# Shaping a nanobody against a CHRD domain

The starting design was a nanobody (VHH) of 116 residues, docked against a CHRD domain-containing protein from Oxalobacteraceae. The target sequence may represent just one domain of that protein. All the structures and binding effects described here were computed, and none was measured.

Target sequence: MTGCGMMEKVGLGGSKPTTTTLSGANEVPAVTTKASGKSTITVADDRTVSGSVIIDDMVATAAHIHRGASGQNGPVMIPLSKTSDKVFSVPANTRLTDAQYADYKAGNLYVNVHSTAHPAGEIRVQLKP

Starting nanobody: QVQLQESGGGLVQAGGSLRLSCAASGNISSIVWMGWYRQAPGKEREFVAGIYRTITAYADSVKGRFTISRDNAKNTVYLQMNSLKPEDTAVYYCAAADWSLPILYWGQGTQVTVSS

Co-folded model of the target and the binder:
Amino acid sequence: MTGCGMMEKVGLGGSKPTTTTLSGANEVPAVTTKASGKSTITVADDRTVSGSVIIDDMVATAAHIHRGASGQNGPVMIPLSKTSDKVFSVPANTRLTDAQYADYKAGNLYVNVHSTAHPAGEIRVQLKP
Amino acid sequence: QVQLQESGGGLVQAGGSLRLSCAASGNISSIVWMGWYRQAPGKEREFVAGIYRTITAYADSVKGRFTISRDNAKNTVYLQMNSLKPEDTAVYYCAAADWSLPILYWGQGTQVTVSS
Repeated sequence: MTGCGMMEKVGLGGSKPTTTTLSGANEVPAVTTKASGKSTITVADDRTVSGSVIIDDMVATAAHIHRGASGQNGPVMIPLSKTSDKVFSVPANTRLTDAQYADYKAGNLYVNVHSTAHPAGEIRVQLKP
Repeated sequence: QVQLQESGGGLVQAGGSLRLSCAASGNISSIVWMGWYRQAPGKEREFVAGIYRTITAYADSVKGRFTISRDNAKNTVYLQMNSLKPEDTAVYYCAAADWSLPILYWGQGTQVTVSS
């Protein structure tokens, strides 16, 4: 009785242009900068996290998903891997705990990108549920 | 907890040089970025220079005149300030970042005064 199904063709997917824009105006305190970025970071219903941030007009030193509401700063939750000079990606096999997923659904996760001139972060966006 | 101790400030004539030092101590294993900010009277504290591994950054107003360097064995960062101008007069603060938290640690500051 096993061959069933398969159906799960993943169709997840929101097609997508679920990109969001990172900017200095979203940092706390706000950062005046020409740098920007785009995030494709996605949290699926099974709590898996995937996607990347692509940056422009900055030299980045690190990128992270943090816990924190808009207007607040909070601790690093997931370090992103630098996959090229301008791209930071969620590590393979990343999954949120139930508590982290609840924070995601509440709008309390953000991604930001750090630089040597802005060690607390240069550009930021909240992850949208 | 991280403590930062600056030294090397003082009075110097325009065109002169000073070298600031900042030694980090305490629980410093997570400190990967160090740098300098400055604050003139009545102004906001502004970034001067930073170093992360071998990557450096400078505020435009100091590029070519100031050089940041780091001695990892001594957990000390230096700011060599050349060709000083009266507008460089400020309290200079050492800073360090712990990237497990989005906070900066600050030193107590050292006064640099450049007379014309």

Residues are numbered sequentially along each chain, without an antibody numbering scheme.

The nanobody sat across a few strands and the loops around them. From CDR3, W99 lay over the target's T61, A62, H64, H114 and P119 and hydrogen-bonded to the P119 backbone. Binder L104 also leaned on P119, while P102 met target N73 and G74. From CDR1, W33 covered target T116 and P119 and hydrogen-bonded to the T116 backbone. In CDR2, Y52 rested against target T61, and A57 against T116 and A117. Framework residue F47 also reached A117.

Each variant was built on, and compared with, the best design so far, called the template. Mutations are always in the nanobody.

## W33→Y

W33→Y in CDR1 scored far below the template, and the variant could not be placed reliably on the target. Tryptophan had supplied both a broad face for target T116 and P119 and a hydrogen bond to the T116 backbone. Tyrosine is also aromatic, but its ring is smaller and its donor sits elsewhere, so it probably could not do both jobs.

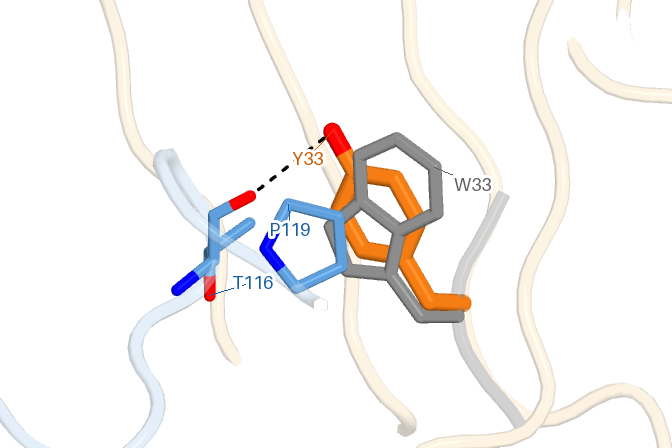
W33→Y beside target T116 and P119, with the old side chain in gray, the new one in orange and target residues in blue. Throughout, dashed lines are the polar contacts of just the one model drawn; the text counts only contacts that most of the models share.

## G50→L + Y52→F + W99→L

Predicted binding was sharply reduced by G50→L + Y52→F + W99→L, with no dependable model of the complex. In CDR2, leucine added bulk where glycine had grazed target T116, and phenylalanine removed the hydroxyl from the ring next to T61. In CDR3, leucine replaced the indole covering the target's H64 and H114. Any of these could have been responsible.

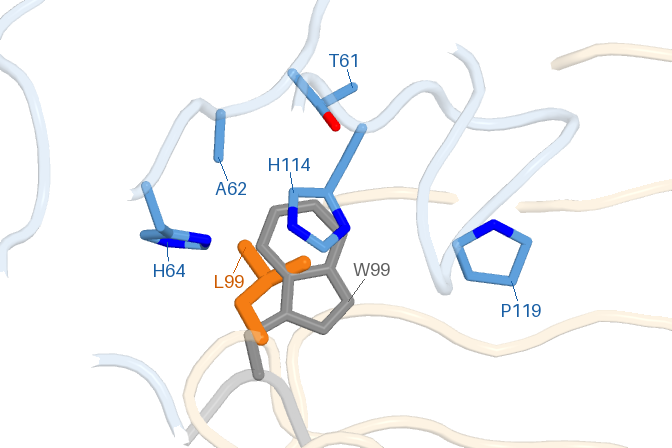
W99→L, laid onto the earlier pose, with target T61, A62, H64, H114 and P119.

## G50→T

G50→T on its own came out far behind in the prediction, again without a trustworthy pose. Glycine lay just within reach of target T116. Threonine branches close to the backbone, so it may have crowded that loop or the neighbouring binder residues.

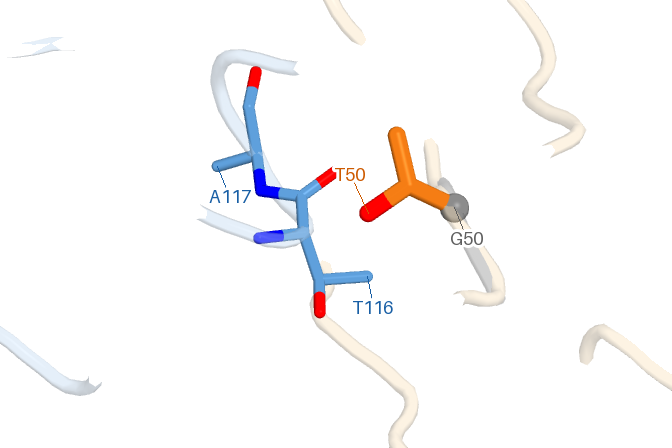
G50→T, laid onto the earlier pose, near target T116 and A117.

## I55→L + S100→N + P102→A

I55→L + S100→N + P102→A scored above the template. In CDR3, S100 had only brushed target P75 and V76, whereas N100 settled against P75 and hydrogen-bonded to the V76 backbone. Asparagine's longer reach and amide group suit an exposed loop backbone.

A102 traded proline's contact with target N73 and G74 for glancing ones with those residues, H66 and A120. In CDR2, L55 skimmed target V59 and T61 as well as T116, which isoleucine had also grazed. The new hydrogen bond is an attractive explanation, but the mutations were not separated. All three were carried forward.

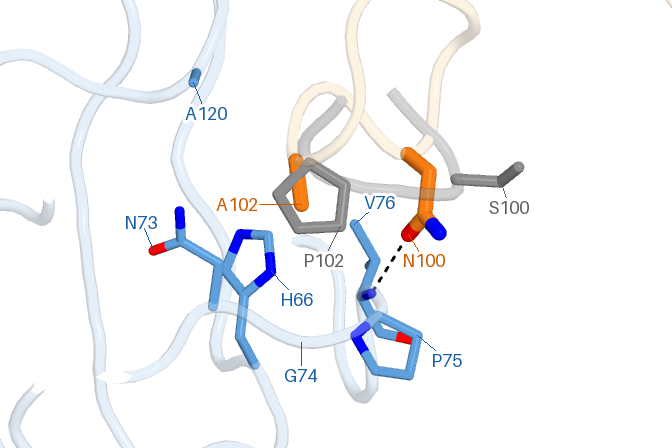
S100→N and P102→A with target H66, N73, G74, P75, V76 and A120.

## L101→W

The predicted effect of L101→W in CDR3 was positive. Leucine had touched target H114, with a backbone-to-backbone hydrogen bond to A120. Tryptophan no longer showed that bond, but spread across T61, A62, H64, H114 and P119, the patch that binder W99 had occupied at the start. A flat ring probably covers these histidines and their small neighbours better than leucine does. Nearby, binder I103 took over from L104 against target P119. W101 joined the template.

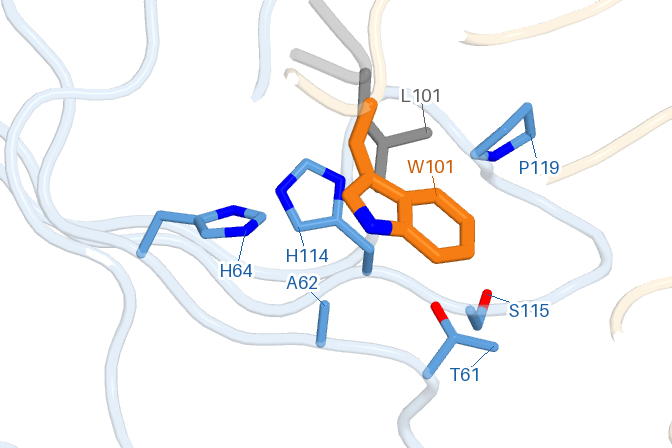
L101→W with target T61, A62, H64, H114 and P119.

## A57→P + N100→D

A57→P + N100→D was greatly inferior by the score and yielded no convincing complex. A57 had fitted against target T116 and A117, and proline may have distorted CDR2 there. Aspartate resembles asparagine in shape, but is charged and lacks the amide donor that may have served the bond to the target's V76 backbone. Either change could account for the result.

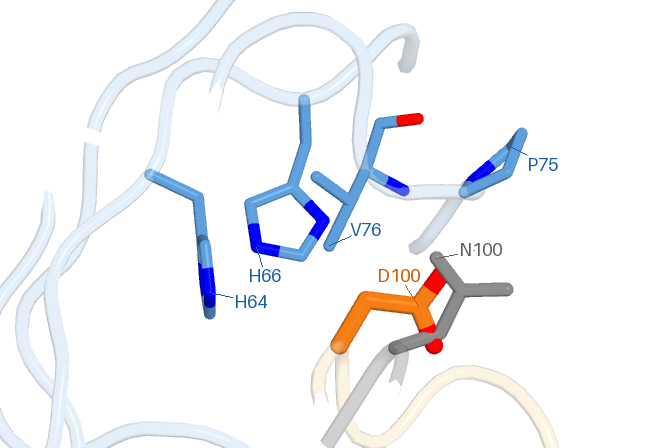
N100→D, laid onto the earlier pose, with target H64, H66, P75 and V76.

## L55→V + W101→L

L55→V + W101→L scored far below the template. L55 by now rested against target V59, while the shorter valine merely grazed T116. Leucine at 101 kept the target's H64 and H114 but gave up T61, A62 and P119, and binder L104 again replaced I103 against P119. Both mutations shrank the buried surface, which plausibly explains the loss.

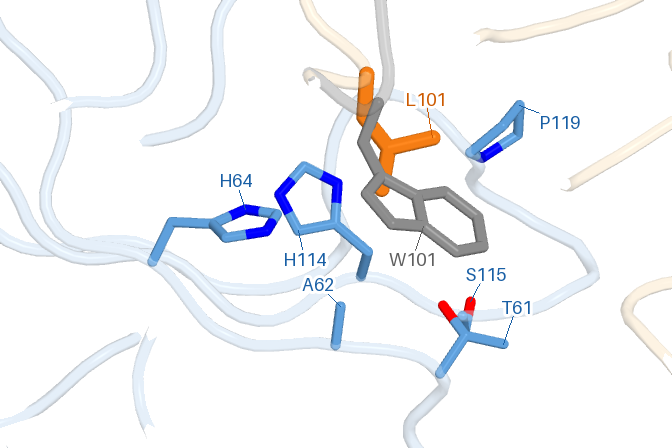
W101→L with target T61, A62, H64, H114 and P119.

## L55→V + N100→E

The predicted effect of L55→V + N100→E was strongly negative. Valine again fell short of target V59. Glutamate lay against target V76 without the hydrogen bond that asparagine had made, putting a charge beside a nonpolar side chain. This variant shared L55→V with the previous one, which casts suspicion on valine without isolating it.

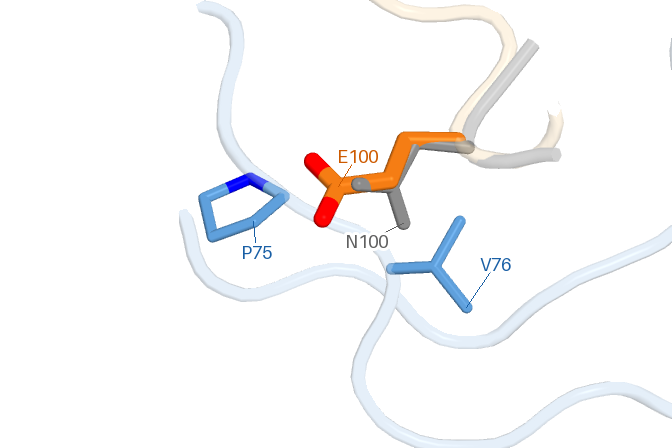
N100→E beside target P75 and V76.

## G50→T on the W101 template

G50→T, repeated on the current template, came out far behind in the prediction. As before, no reliable pose emerged once threonine replaced the glycine near target T116. The remodelled CDR3 had apparently done nothing to make room for it.

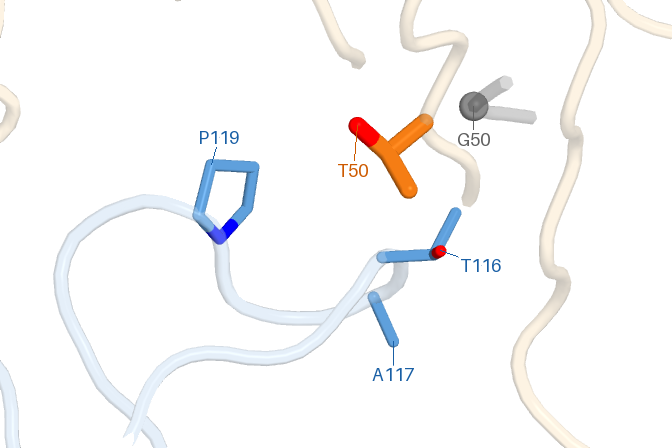
G50→T with target T116, A117 and P119.

## I51→Y + Y52→R + W101→Q

I51→Y + Y52→R + W101→Q was far inferior by the score, and its placement was uncertain. Tyrosine enlarged a CDR2 residue that had hardly reached target T116. Arginine and glutamine put flexible, polar chains where rings had met target T61 and the histidine patch. Losing both rings was probably costly, though the individual effects are unknown.

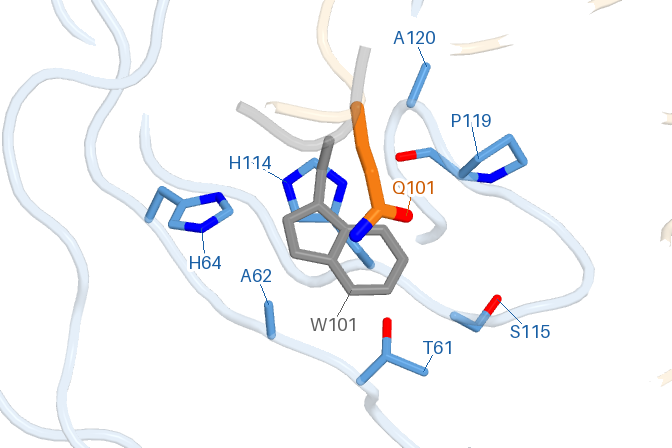
W101→Q with target T61, A62, H64, H114 and P119.

## W101→V

Predicted binding was reduced by W101→V, and the pose shifted. Valine left the histidine patch and made only faint contact with target G74, P75 and V76. Binder W99 moved onto H114 and P119, and L104 replaced I103 at P119. Binder L55 lost target V59, and N100 lost its bond to V76.

The ring at 101 therefore seems to have helped position the rest of the interface. Partial cover from W99 may explain why the drop was not larger.

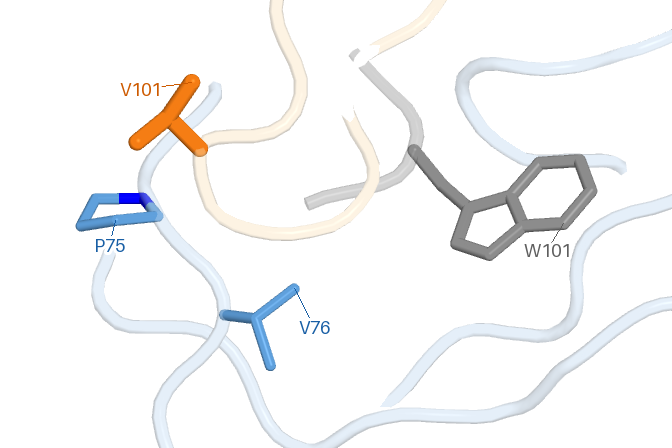
W101→V near target P75 and V76, with the old binder laid onto the new pose.

## L55→I + W101→L + A102→V

L55→I + W101→L + A102→V scored far below the template and gave no credible pose. Isoleucine changed the shape of the side chain meeting target V59, and leucine removed the ring from H64 and H114. Valine added bulk at 102, where alanine had no consistent target contact. The result fits a preference for an aromatic residue at 101, though the other mutations may have contributed.

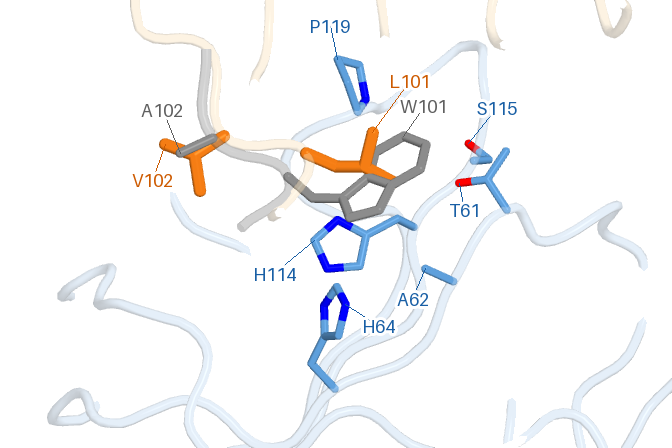
W101→L and A102→V with target T61, A62, H64, H114 and P119.

## L104→K

L104→K in CDR3 was superior by the score. Neither the leucine in this template nor the lysine held a persistent contact with the target, so the contacts do not explain the gain. Lysine may simply suit a solvent-facing position better. K104 was retained.

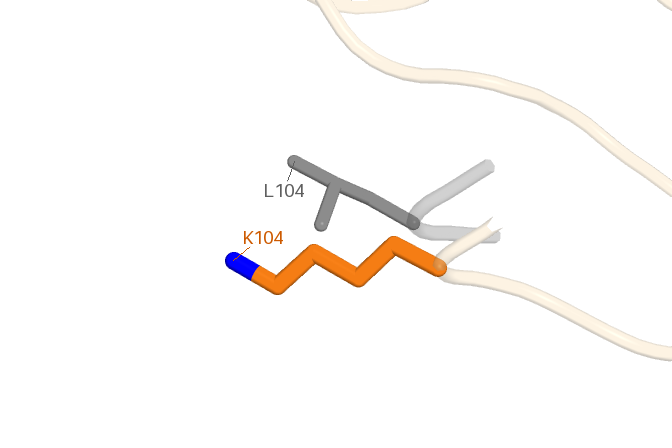
L104→K, with no target residue close enough to be drawn.

## W99→E + W101→F

W99→E + W101→F came out ahead in the prediction. W99 by this stage only brushed target V76, and glutamate did the same. Phenylalanine kept target A62, H64 and H114 while letting go of T61 and P119, so added contact does not explain the gain. The smaller ring may have fitted the histidines more neatly, or replacing an underused tryptophan may have helped. The pair entered the template together.

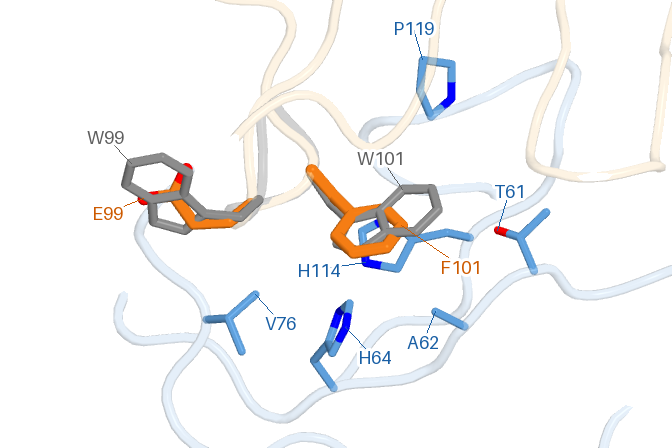
W99→E and W101→F with target T61, A62, H64, V76, H114 and P119.

## G50→F

The predicted effect of G50→F was strongly negative, and the complex could not be modelled with confidence. Phenylalanine put a large ring where glycine had just reached target T116. Together with the threonine and leucine variants, this suggests there was little space for a side chain.

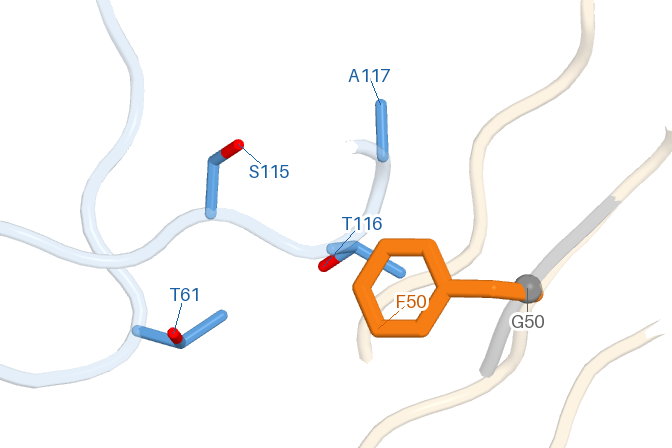
G50→F, laid onto the earlier pose, with target T61, S115, T116 and A117.

## W33→N

W33→N scored below the template. Asparagine still met target P119 but lost both the packing and the backbone hydrogen bond at T116, while binder L55 picked up contact with V59. The drop was milder than with tyrosine, though on a different template, so size alone is unlikely to be the rule. Neither replacement appeared to reproduce the indole's fit.

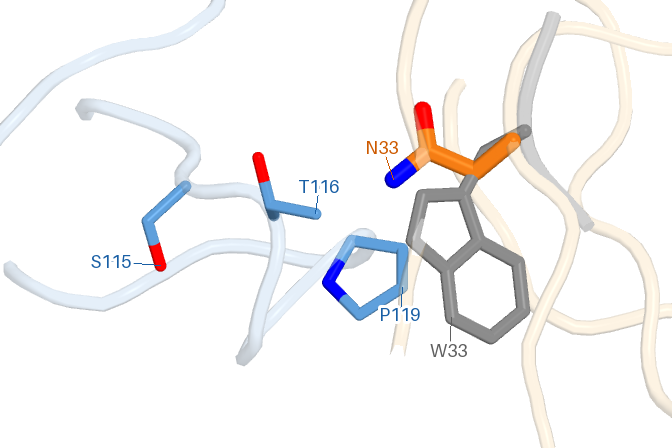
W33→N with target S115, T116 and P119.

## The final design

The best design was the template produced by W99→E + W101→F. It carried I55→L + W99→E + S100→N + L101→F + P102→A + L104→K and scored far above the start, with a confidently predicted interface.

Final nanobody: QVQLQESGGGLVQAGGSLRLSCAASGNISSIVWMGWYRQAPGKEREFVAGIYRTLTAYADSVKGRFTISRDNAKNTVYLQMNSLKPEDTAVYYCAAADENFAIKYWGQGTQVTVSS

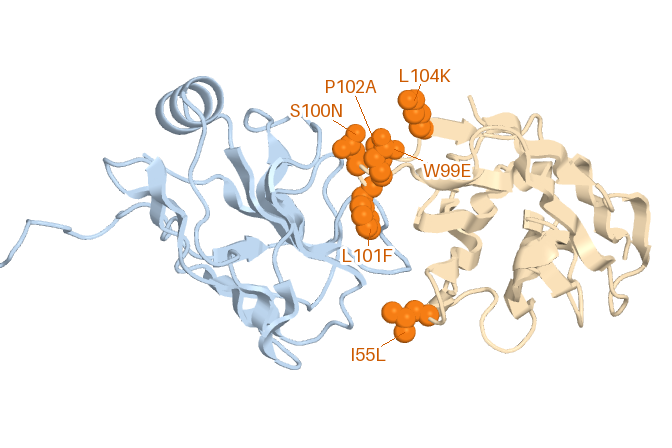
The final complex, with the target in pale blue, the binder in pale orange and the side chains that differ from the start as orange spheres.

## What this target wants from a binder

The predictions favor an aromatic ring at binder position 101 over the target's A62, H64 and H114. Tryptophan served, as did phenylalanine alongside E99. They also favor tryptophan at 33, covering target T116 and P119 and bonding to the T116 backbone, and a neutral amide at 100, against P75 and the V76 backbone.

Around these, the modelled interface rested on binder Y52 at target T61, the small A57 at T116 and A117, F47 at A117 and I103 at P119. These positions were never changed alone. Charged residues were accommodated at the peripheral positions 99 and 104.

The predictions argue against replacing G50, exchanging W33 for tyrosine or asparagine, or putting a small aliphatic residue at 101. Acids at 100, valine at 55 and proline at 57 also look unfavorable, although each was tried only alongside another mutation.